Designing a minibinder for a DUF7683 domain-containing protein

The target is a DUF7683 domain-containing protein from Streptomycetaceae.

Target sequence: MPPDDLNMVWRISAFRGDHSLHSELPIGKDQLAKLREVVAPDPDDPWYMFSYPVPLDVWSKVNEILHCGPPDPDLEYFISGYAADR

Starting binder sequence: MSLIEKFLKFFKEIEENYGEEALDIFRRSLFEIKEKKGVSVKEFLEFIIENGYDDEIEKLLEAIKNGELNPKTGIPRIIAILYYNYIEAMR

In silico complex, binder last:
């Protein structure tokens, strides 16, 4: 679990085949804790510093957590952590 | 500076210097080499940050910055070179 006092945000991002960003949704800390069980980060990367692909076969669980609706099969979805804007 | 702060700064610098697409591909390429080669995320990123880029990598980054090389092609090549340098350093 990432520490609560980090100045970070997490997102699920959808990319088109040409690598352009189609859309993204913020992931709250409570949602992230649940998502770790569905799309687990490596033990030494609890912050999702790599871009972790979200397989479509787990989407019912992802939707249950994020309330994001069905996936677009033409998009690629990733979970990543970012520095909060300032 | 904490470890996570170093990682966040490193990625922000990639985005600022080479663009959002380059950063996205860089992070995806890191995931792929972790899966294929089993490298530790922490150790590999620490290596990259501490050792920087060799001349070959610098030329590829310059080509990406100048629009001469597509990040989609160039970033995976850079990651492969970084992995090779990492493995050589661990011998």
């Amino acid at each position: 679990m990432p520490p609560d006092d980090l100045n970070m945000v997490w997102r699920i991002s959808a990319f088109r085949g040409d690598h352009s960003l189609h859309s993204e949704l913020p992931i709250g800390k409570d949602q992230l804790a649940k998502l770790r069980e569905v799309v687990a980060p490596d033990p030494d990367d609890p912050w999702y510093m790599f871009s972790y692909p979200v397989p479509l076969d787990v989407w019912s669980k992802v939707n249950e957590i994020l309330h994001c609706g069905p996936p677009d099969p033409d998009l690629e979805y990733f979970i990543s952590g970012y520095a909060a804007d300032r | 500076m904490s470890l996570i702060e170093k990682f966040l700064k490193f990625f922000k610098e990639i985005e600022e210097n080479y663009g959002e697409e380059a950063l996205d591909i860089f992070r995806r390429s890191l995931f792929e080499i972790k899966e294929k080669k089993g490298v530790s995320v922490k150790e590999f990123l620490e290596f990259i940050i501490e050792n920087g880029y060799d001349d070959e990598i610098e030329k590829l980054l310059e080509a990406i910055k100048n629009g001469e090389l597509n990040p989609k092609t160039g970033i995976p090549r850079i990651i492969a070179i970084l992995y090779y340098n990492y493995i050589e350093a661990m011998r």

Every structure and binding verdict here is a prediction drawn from a modelled interface, not a measurement.

Candidate 1. Were the binder to carry F31->I, how would it fare relative to the starting design? Result: likely worse, so the start remains the working design. F31, on helix 2, rests against target S51, Y52 and P53. The isoleucine variant cannot be placed reliably, so a need for the flat ring is only an inference.

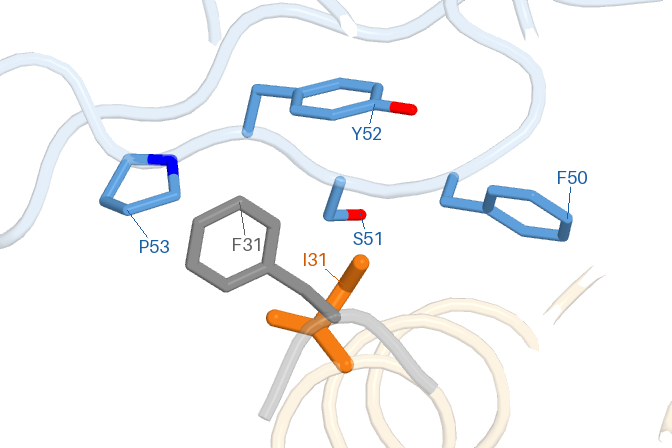
F31->I beside target S51, Y52 and P53, with the old side chain gray, the new one orange and target residues blue. Each close-up shows one of several predicted models, with close polar atoms joined by dashes; the discussion ignores those that don't recur across predictions.

Candidate 2. What verdict would you give F11->Y? Result: favourable; predicted binding goes up, and the mutation is kept. Either ring on helix 1 touches target M49, but tyrosine adds a hydrogen bond to its backbone. That may outweigh the loss of the salt bridge between binder R28 and target E76.

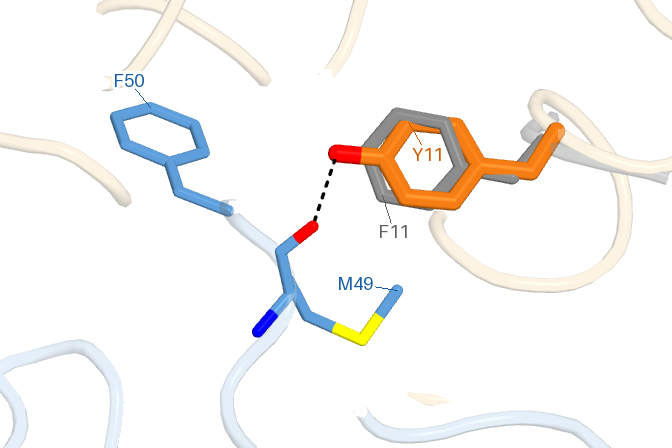
F11->Y beside target M49 and F50.

Candidate 3. True or false: L30->I + K34->N would boost affinity? Result: false; predicted affinity falls sharply, and both are dropped. Binder L30 and K34 lie against target F50, and K34 forms a salt bridge with target D42. Asparagine cannot supply that charge, but with no trustworthy model of the new complex, the cause stays open.

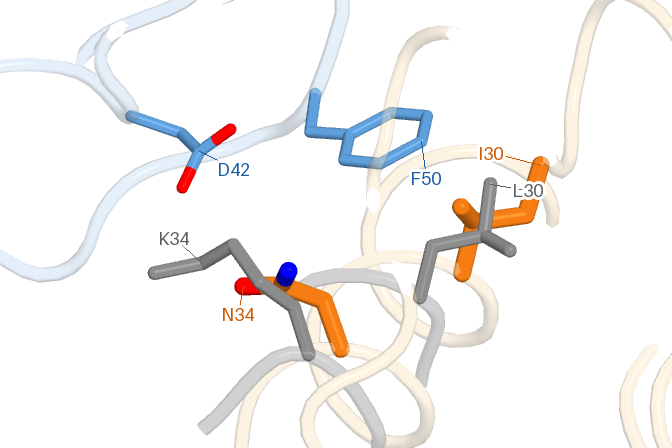
L30->I + K34->N beside target D42 and F50.

Candidate 4. How would a binder carrying F31->Y + K72->E fare against the working design? Result: likely better, and both carry forward. Y31 keeps a ring on target Y52 and P53, trading target F50 for S51. On helix 5, E72 still touches target H19 but gives up lysine's contacts with target D18. Neither mutation can take sole credit.

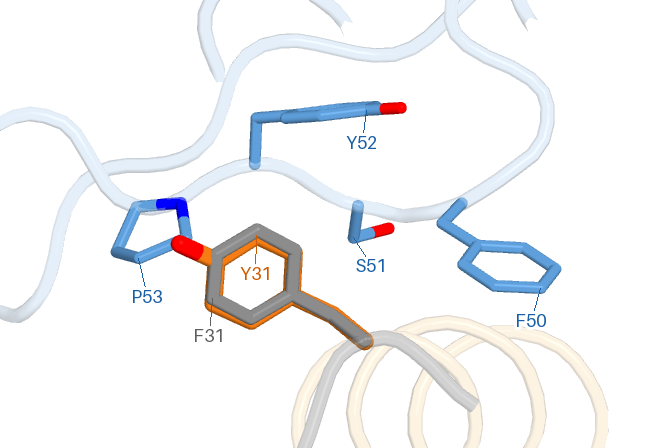
F31->Y beside target F50, S51, Y52 and P53.

Candidate 5. What is your verdict on R28->K? Result: unfavourable; predicted binding goes down, so R28 stays. Lysine keeps the hydrogen bond to target H19 and the contact with target F78 but loses target F15. In this setting, arginine's broad, flat tip may cover the aromatic patch better.

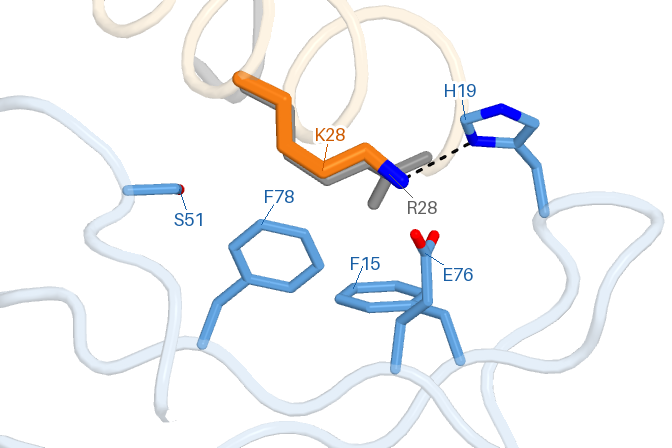
R28->K beside target F15, H19, E76 and F78.

Candidate 6. True or false: Y31->N would raise affinity? Result: false; modelled affinity drops steeply, and Y31 stays. Asparagine hydrogen-bonds to the backbone of target S51 but leaves target Y52 and P53. Aromatic rings stack well on proline, and a small polar group is apparently a poor substitute.

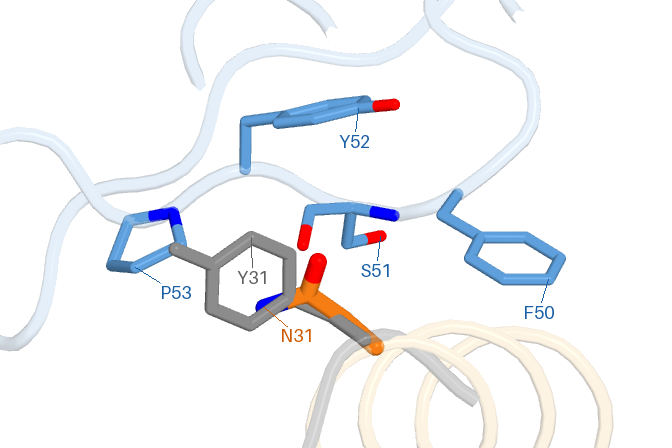
Y31->N beside target S51, Y52 and P53.

Candidate 7. Were the binder to carry Y11->F + R27->K, how would it compare? Result: likely better, and this becomes the working design. F11 gives up the hydrogen bond to target M49. K27 keeps arginine's bonds to the target backbone at M49, S51 and G81, loses the one at Y48, and adds a bond to target S80 and packing with F50, S51 and Y82. Binder L23 and D24 also gain contacts with target Y82. Since tyrosine wins at position 11 when tested alone, lysine is the likelier contributor, though it is not isolated.

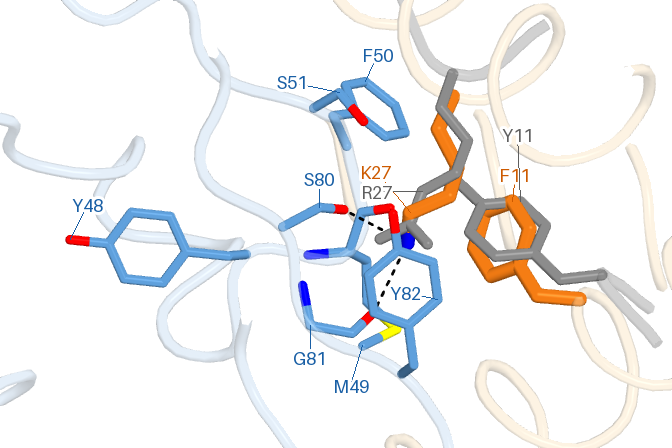
Y11->F + R27->K beside target M49, S51, S80, G81 and Y82.

Candidate 8. How would you judge E72->K? Result: strongly unfavourable for predicted binding, so E72 stays. Lysine leaves target H19 for S20 and gains a salt bridge with target D18, which hardly explains a loss. The cost may lie elsewhere: binder I4 and F7 lose target M8 and W47 respectively, and binder E20 and D24 approach the like-charged target E24.

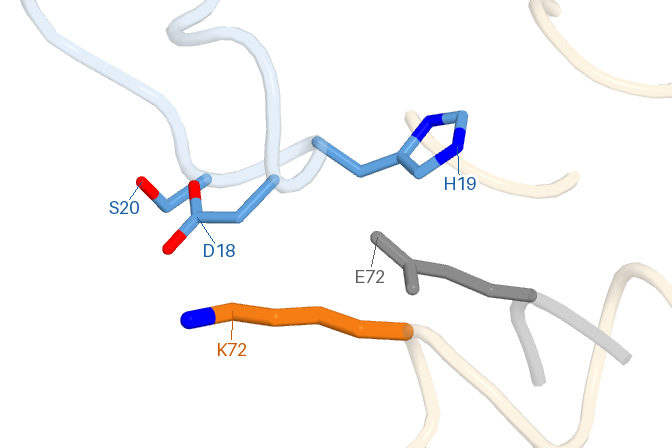
E72->K beside target D18, H19 and S20.

Candidate 9. True or false: V41->P + E72->N would strengthen binding? Result: true; predicted affinity goes up, and both are kept. On helix 3, P41 retains target F50 while shedding valine's contacts with target D42, D44 and D45. N72 keeps target H19, adds S20 and hydrogen-bonds to the backbone of target D18. Binder F7 and F11 now reach target F50 too, so either site could be responsible.

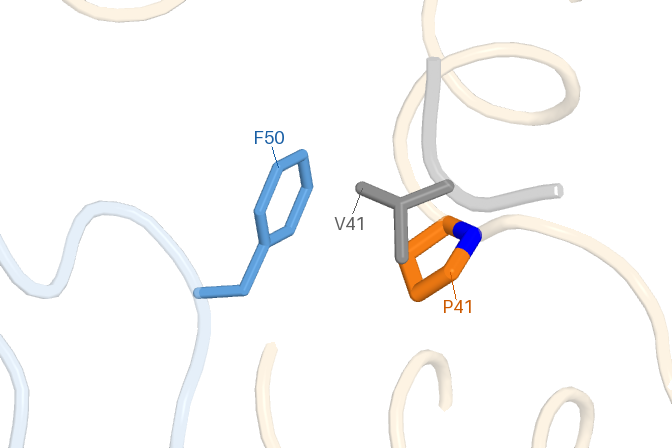
V41->P beside target F50, with the old binder laid onto the new pose.

Candidate 10. How would the binder fare with K12->N + R28->M? Result: likely on par with the working design, which stands. N12 exchanges a salt bridge with target D85 for contact with target A83. M28 loses arginine's polar bonds to target H19 and E76 but still covers target F15, H19 and F78, suggesting that packing is much of this position's job.

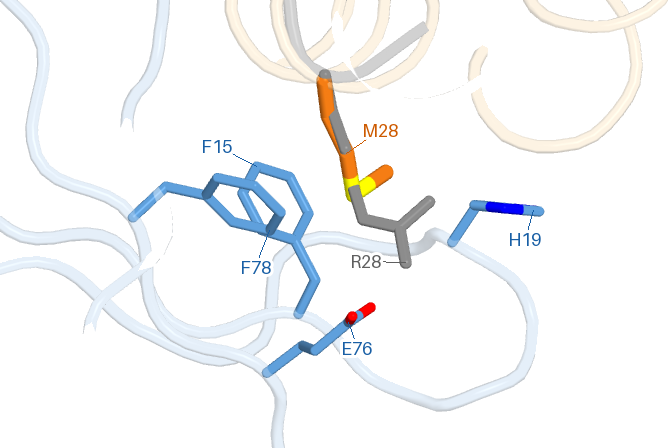
R28->M beside target F15, H19, E76 and F78.

Candidate 11. What verdict would you give L8->E + R28->K? Result: neutral; predicted binding is flat, and neither is kept. E8 loses target L6 and M8 but holds M49 and A83. K28 preserves the bonds to target H19 and E76. Binder K42 gains a salt bridge with target D44, perhaps offsetting the one binder K12 loses with target D85.

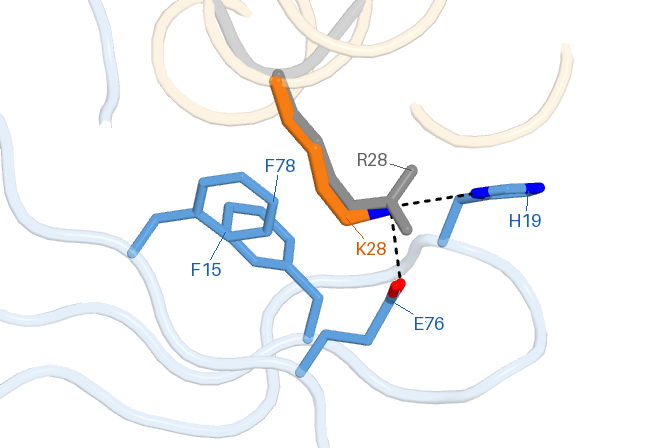
R28->K beside target F15, H19, E76 and F78.

Candidate 12. True or false: R28->K alone would improve the present working design? Result: false; computed affinity stays level, and R28 remains. Like arginine, lysine touches target F15 and F78 and bonds to target H19 and E76. In candidate 5 it misses F15, which may be why the same mutation is costly there.

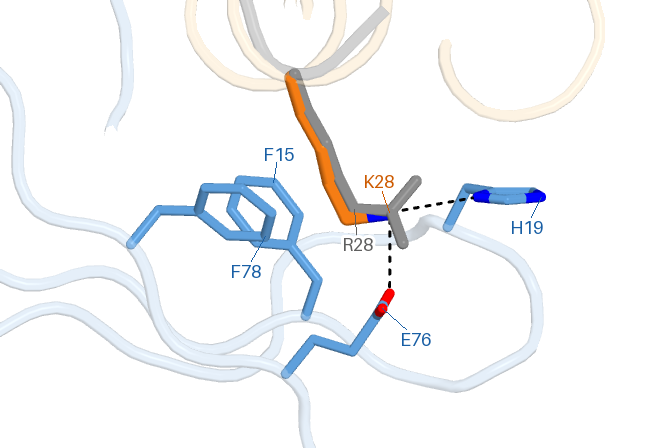
R28->K among target F15, H19, E76 and F78.

Candidate 13. Were the binder to carry D24->L + K42->N, how would it fare? Result: likely far worse, and both are dropped. Binder L24 keeps target F15 and Y82 and adds L21, but loses aspartate's hydrogen bond to Y82. N42 stays on target F50 and gains a hydrogen bond to target D44. These contacts do not readily explain so large a fall.

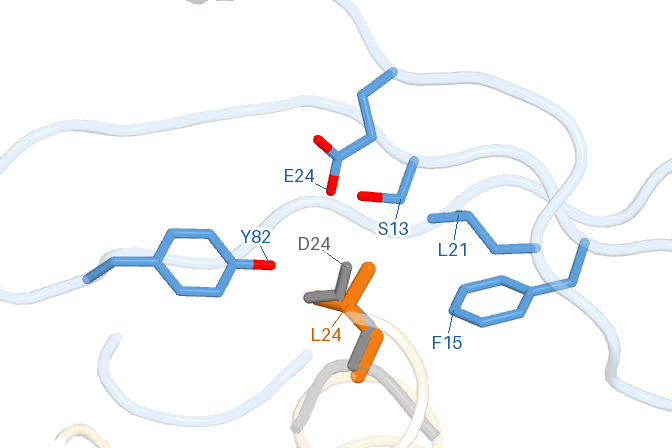
D24->L beside target F15, L21, E24 and Y82.

Candidate 14. What is your verdict on I4->K + D24->L? Result: unfavourable; predicted binding goes down, and neither is kept. K4 swaps target L6 for M8 and brings a charge beside the nonpolar target W47 and M49. Binder L24 again lacks the hydrogen bond to target Y82. Either could hurt, although leucine at position 24 is now common to two losing pairs.

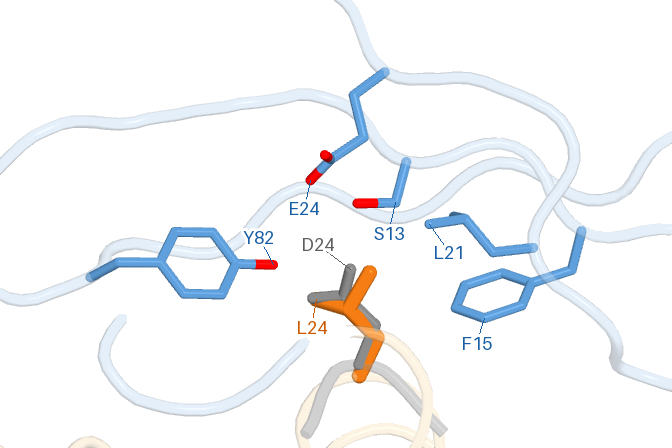
D24->L among target S13, F15, L21, E24 and Y82.

Candidate 15. True or false: E20->Y + R28->S would boost affinity? Result: false; predicted affinity falls a long way, and both are dropped. Y20 replaces a salt bridge to target R11 with hydrogen bonds to target R11 and E24, plus broad packing. S28 loses arginine's network and only grazes target S51 and F78. Uncovering the aromatic patch is a plausible cause, though serine is not tested alone.

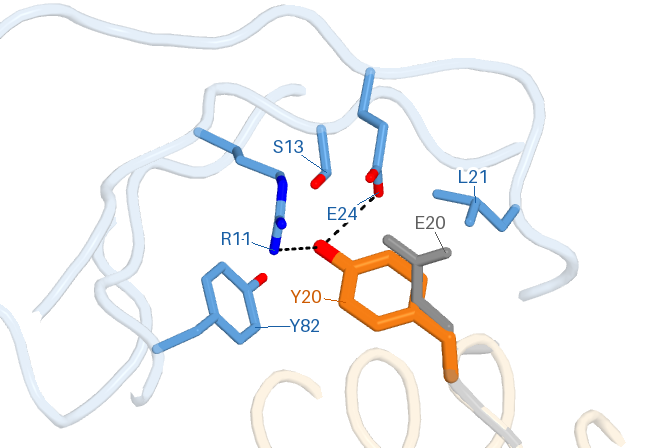
E20->Y beside target R11, L21, E24 and Y82.

Candidate 16. How would E21->S + K34->R compare with the working design? Result: likely much worse, so neither carries forward. Binder E21 leans on target L21 and hydrogen-bonds to its backbone, whereas serine makes no lasting contact. R34 turns a glancing contact with target D42 into a salt bridge. The lost hold on L21 may matter more, but the pair cannot show that.

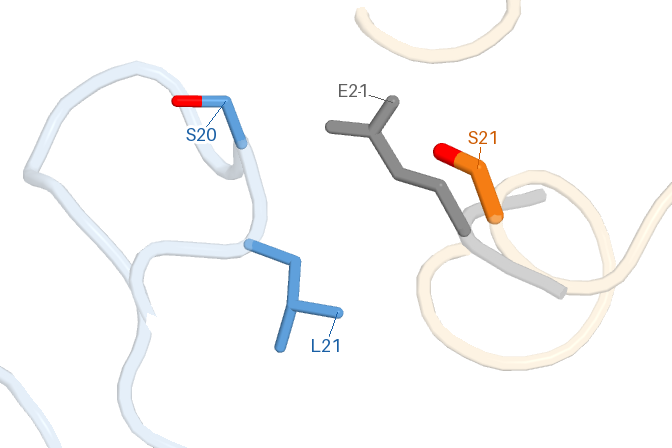
E21->S beside target S20 and L21.

Candidate 17. How would you judge L8->H + N72->D? Result: unfavourable; modelled binding goes down, and both are dropped. H8 gains a hydrogen bond to the backbone of target L6 but loses target M8. D72 loses target H19 and the backbone bond to target D18, and sets its negative charge near D18. Repulsion and poorer nonpolar packing could both contribute.

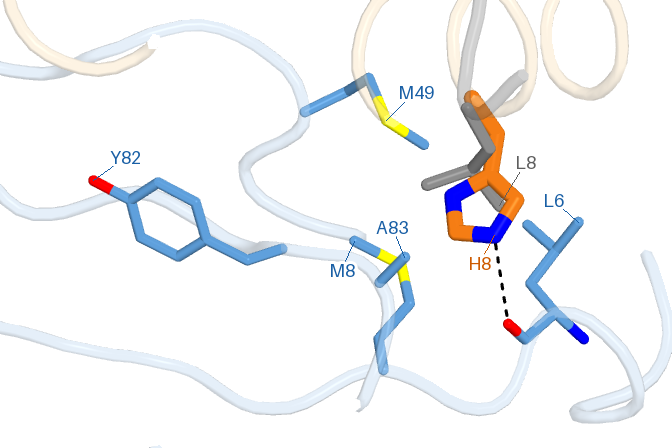
L8->H beside target L6, M8, M49 and A83.

Candidate 18. True or false: F11->Y + N72->R would raise affinity? Result: false; predicted affinity drops sharply, and neither is kept. Y11 regains its bond to the backbone of target M49 but loses target F50. R72 retains only target S20, and binder E21 lets go of target L21. Together with candidate 8, this suggests that a long, positive side chain suits position 72 poorly.

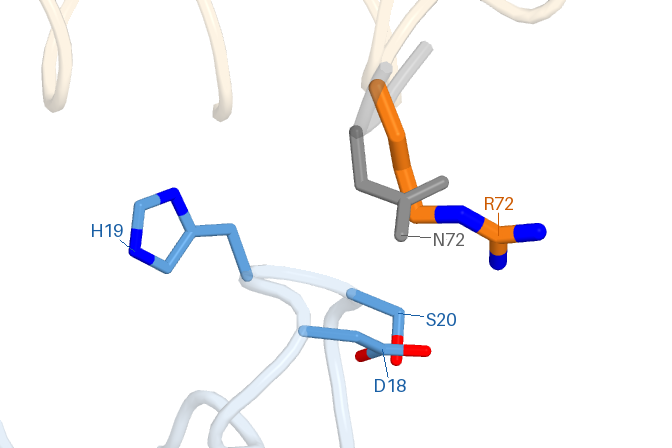
N72->R beside target D18, H19 and S20.

Candidate 19. Were the binder to carry E21->W + D24->P, how would it fare? Result: likely on par, so the working design stands. Both new residues touch target L21, and P24 keeps target F15 and Y82. The hydrogen bonds to target L21 and Y82 disappear, but so does the repulsion near target E24, and these effects may cancel.

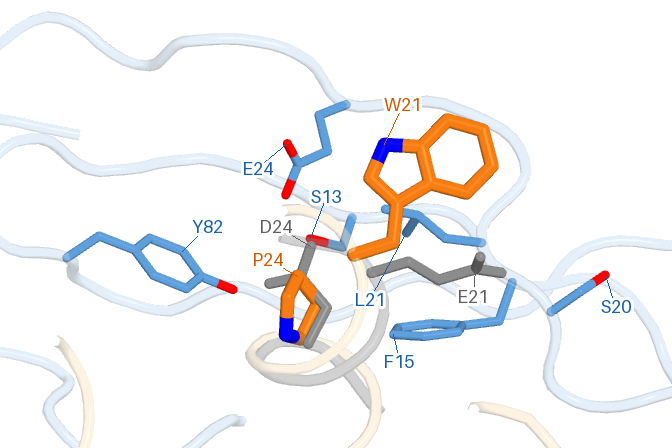
E21->W + D24->P beside target F15, L21, E24 and Y82.

The best design overall is candidate 9. It differs from the start by R27->K + F31->Y + V41->P + K72->N and is predicted to bind far better, with a confidently modelled interface.

Final binder sequence: MSLIEKFLKFFKEIEENYGEEALDIFKRSLYEIKEKKGVSPKEFLEFIIENGYDDEIEKLLEAIKNGELNPNTGIPRIIAILYYNYIEAMR

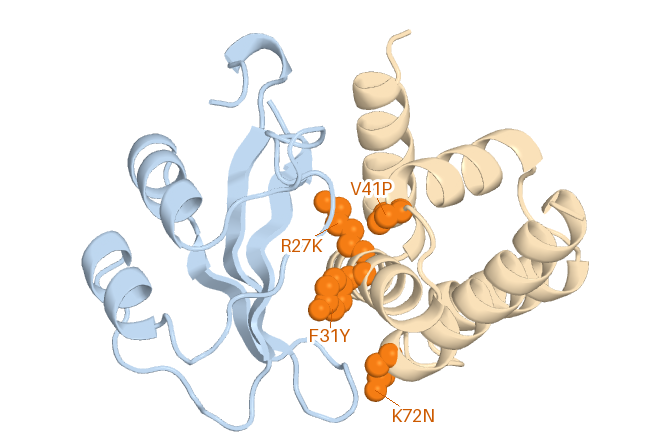
The whole final complex, with the target pale blue, the binder pale orange and side chains that differ from the start as orange spheres.

What does this target want from a binder? The predictions favour a nonpolar surface around target M49 and F50, supplied by binder I4, F7, L8, F11, L30, P41 and L45. On helix 2, they favour an aromatic ring at position 31 against target P53, and a long side chain at 28 over target F15 and F78: arginine, with lysine or methionine tolerated in some settings. The best design also has K27 bonding to target M49, S80 and G81, and a neutral N72 on the target loop from D18 to S20, although each arrives with a second mutation. Binder E21 and D24 hydrogen-bond to target L21 and Y82, but tryptophan and proline together do about as well.

The predictions argue most directly against isoleucine or asparagine at binder position 31 and lysine at 72. On the weaker evidence of pairs, they also discourage leucine at 24, serine at 21 or 28, arginine or aspartate at 72, and L30->I + K34->N. A new salt bridge or hydrogen bond does not guarantee better predicted binding, so weigh it against the contacts it displaces.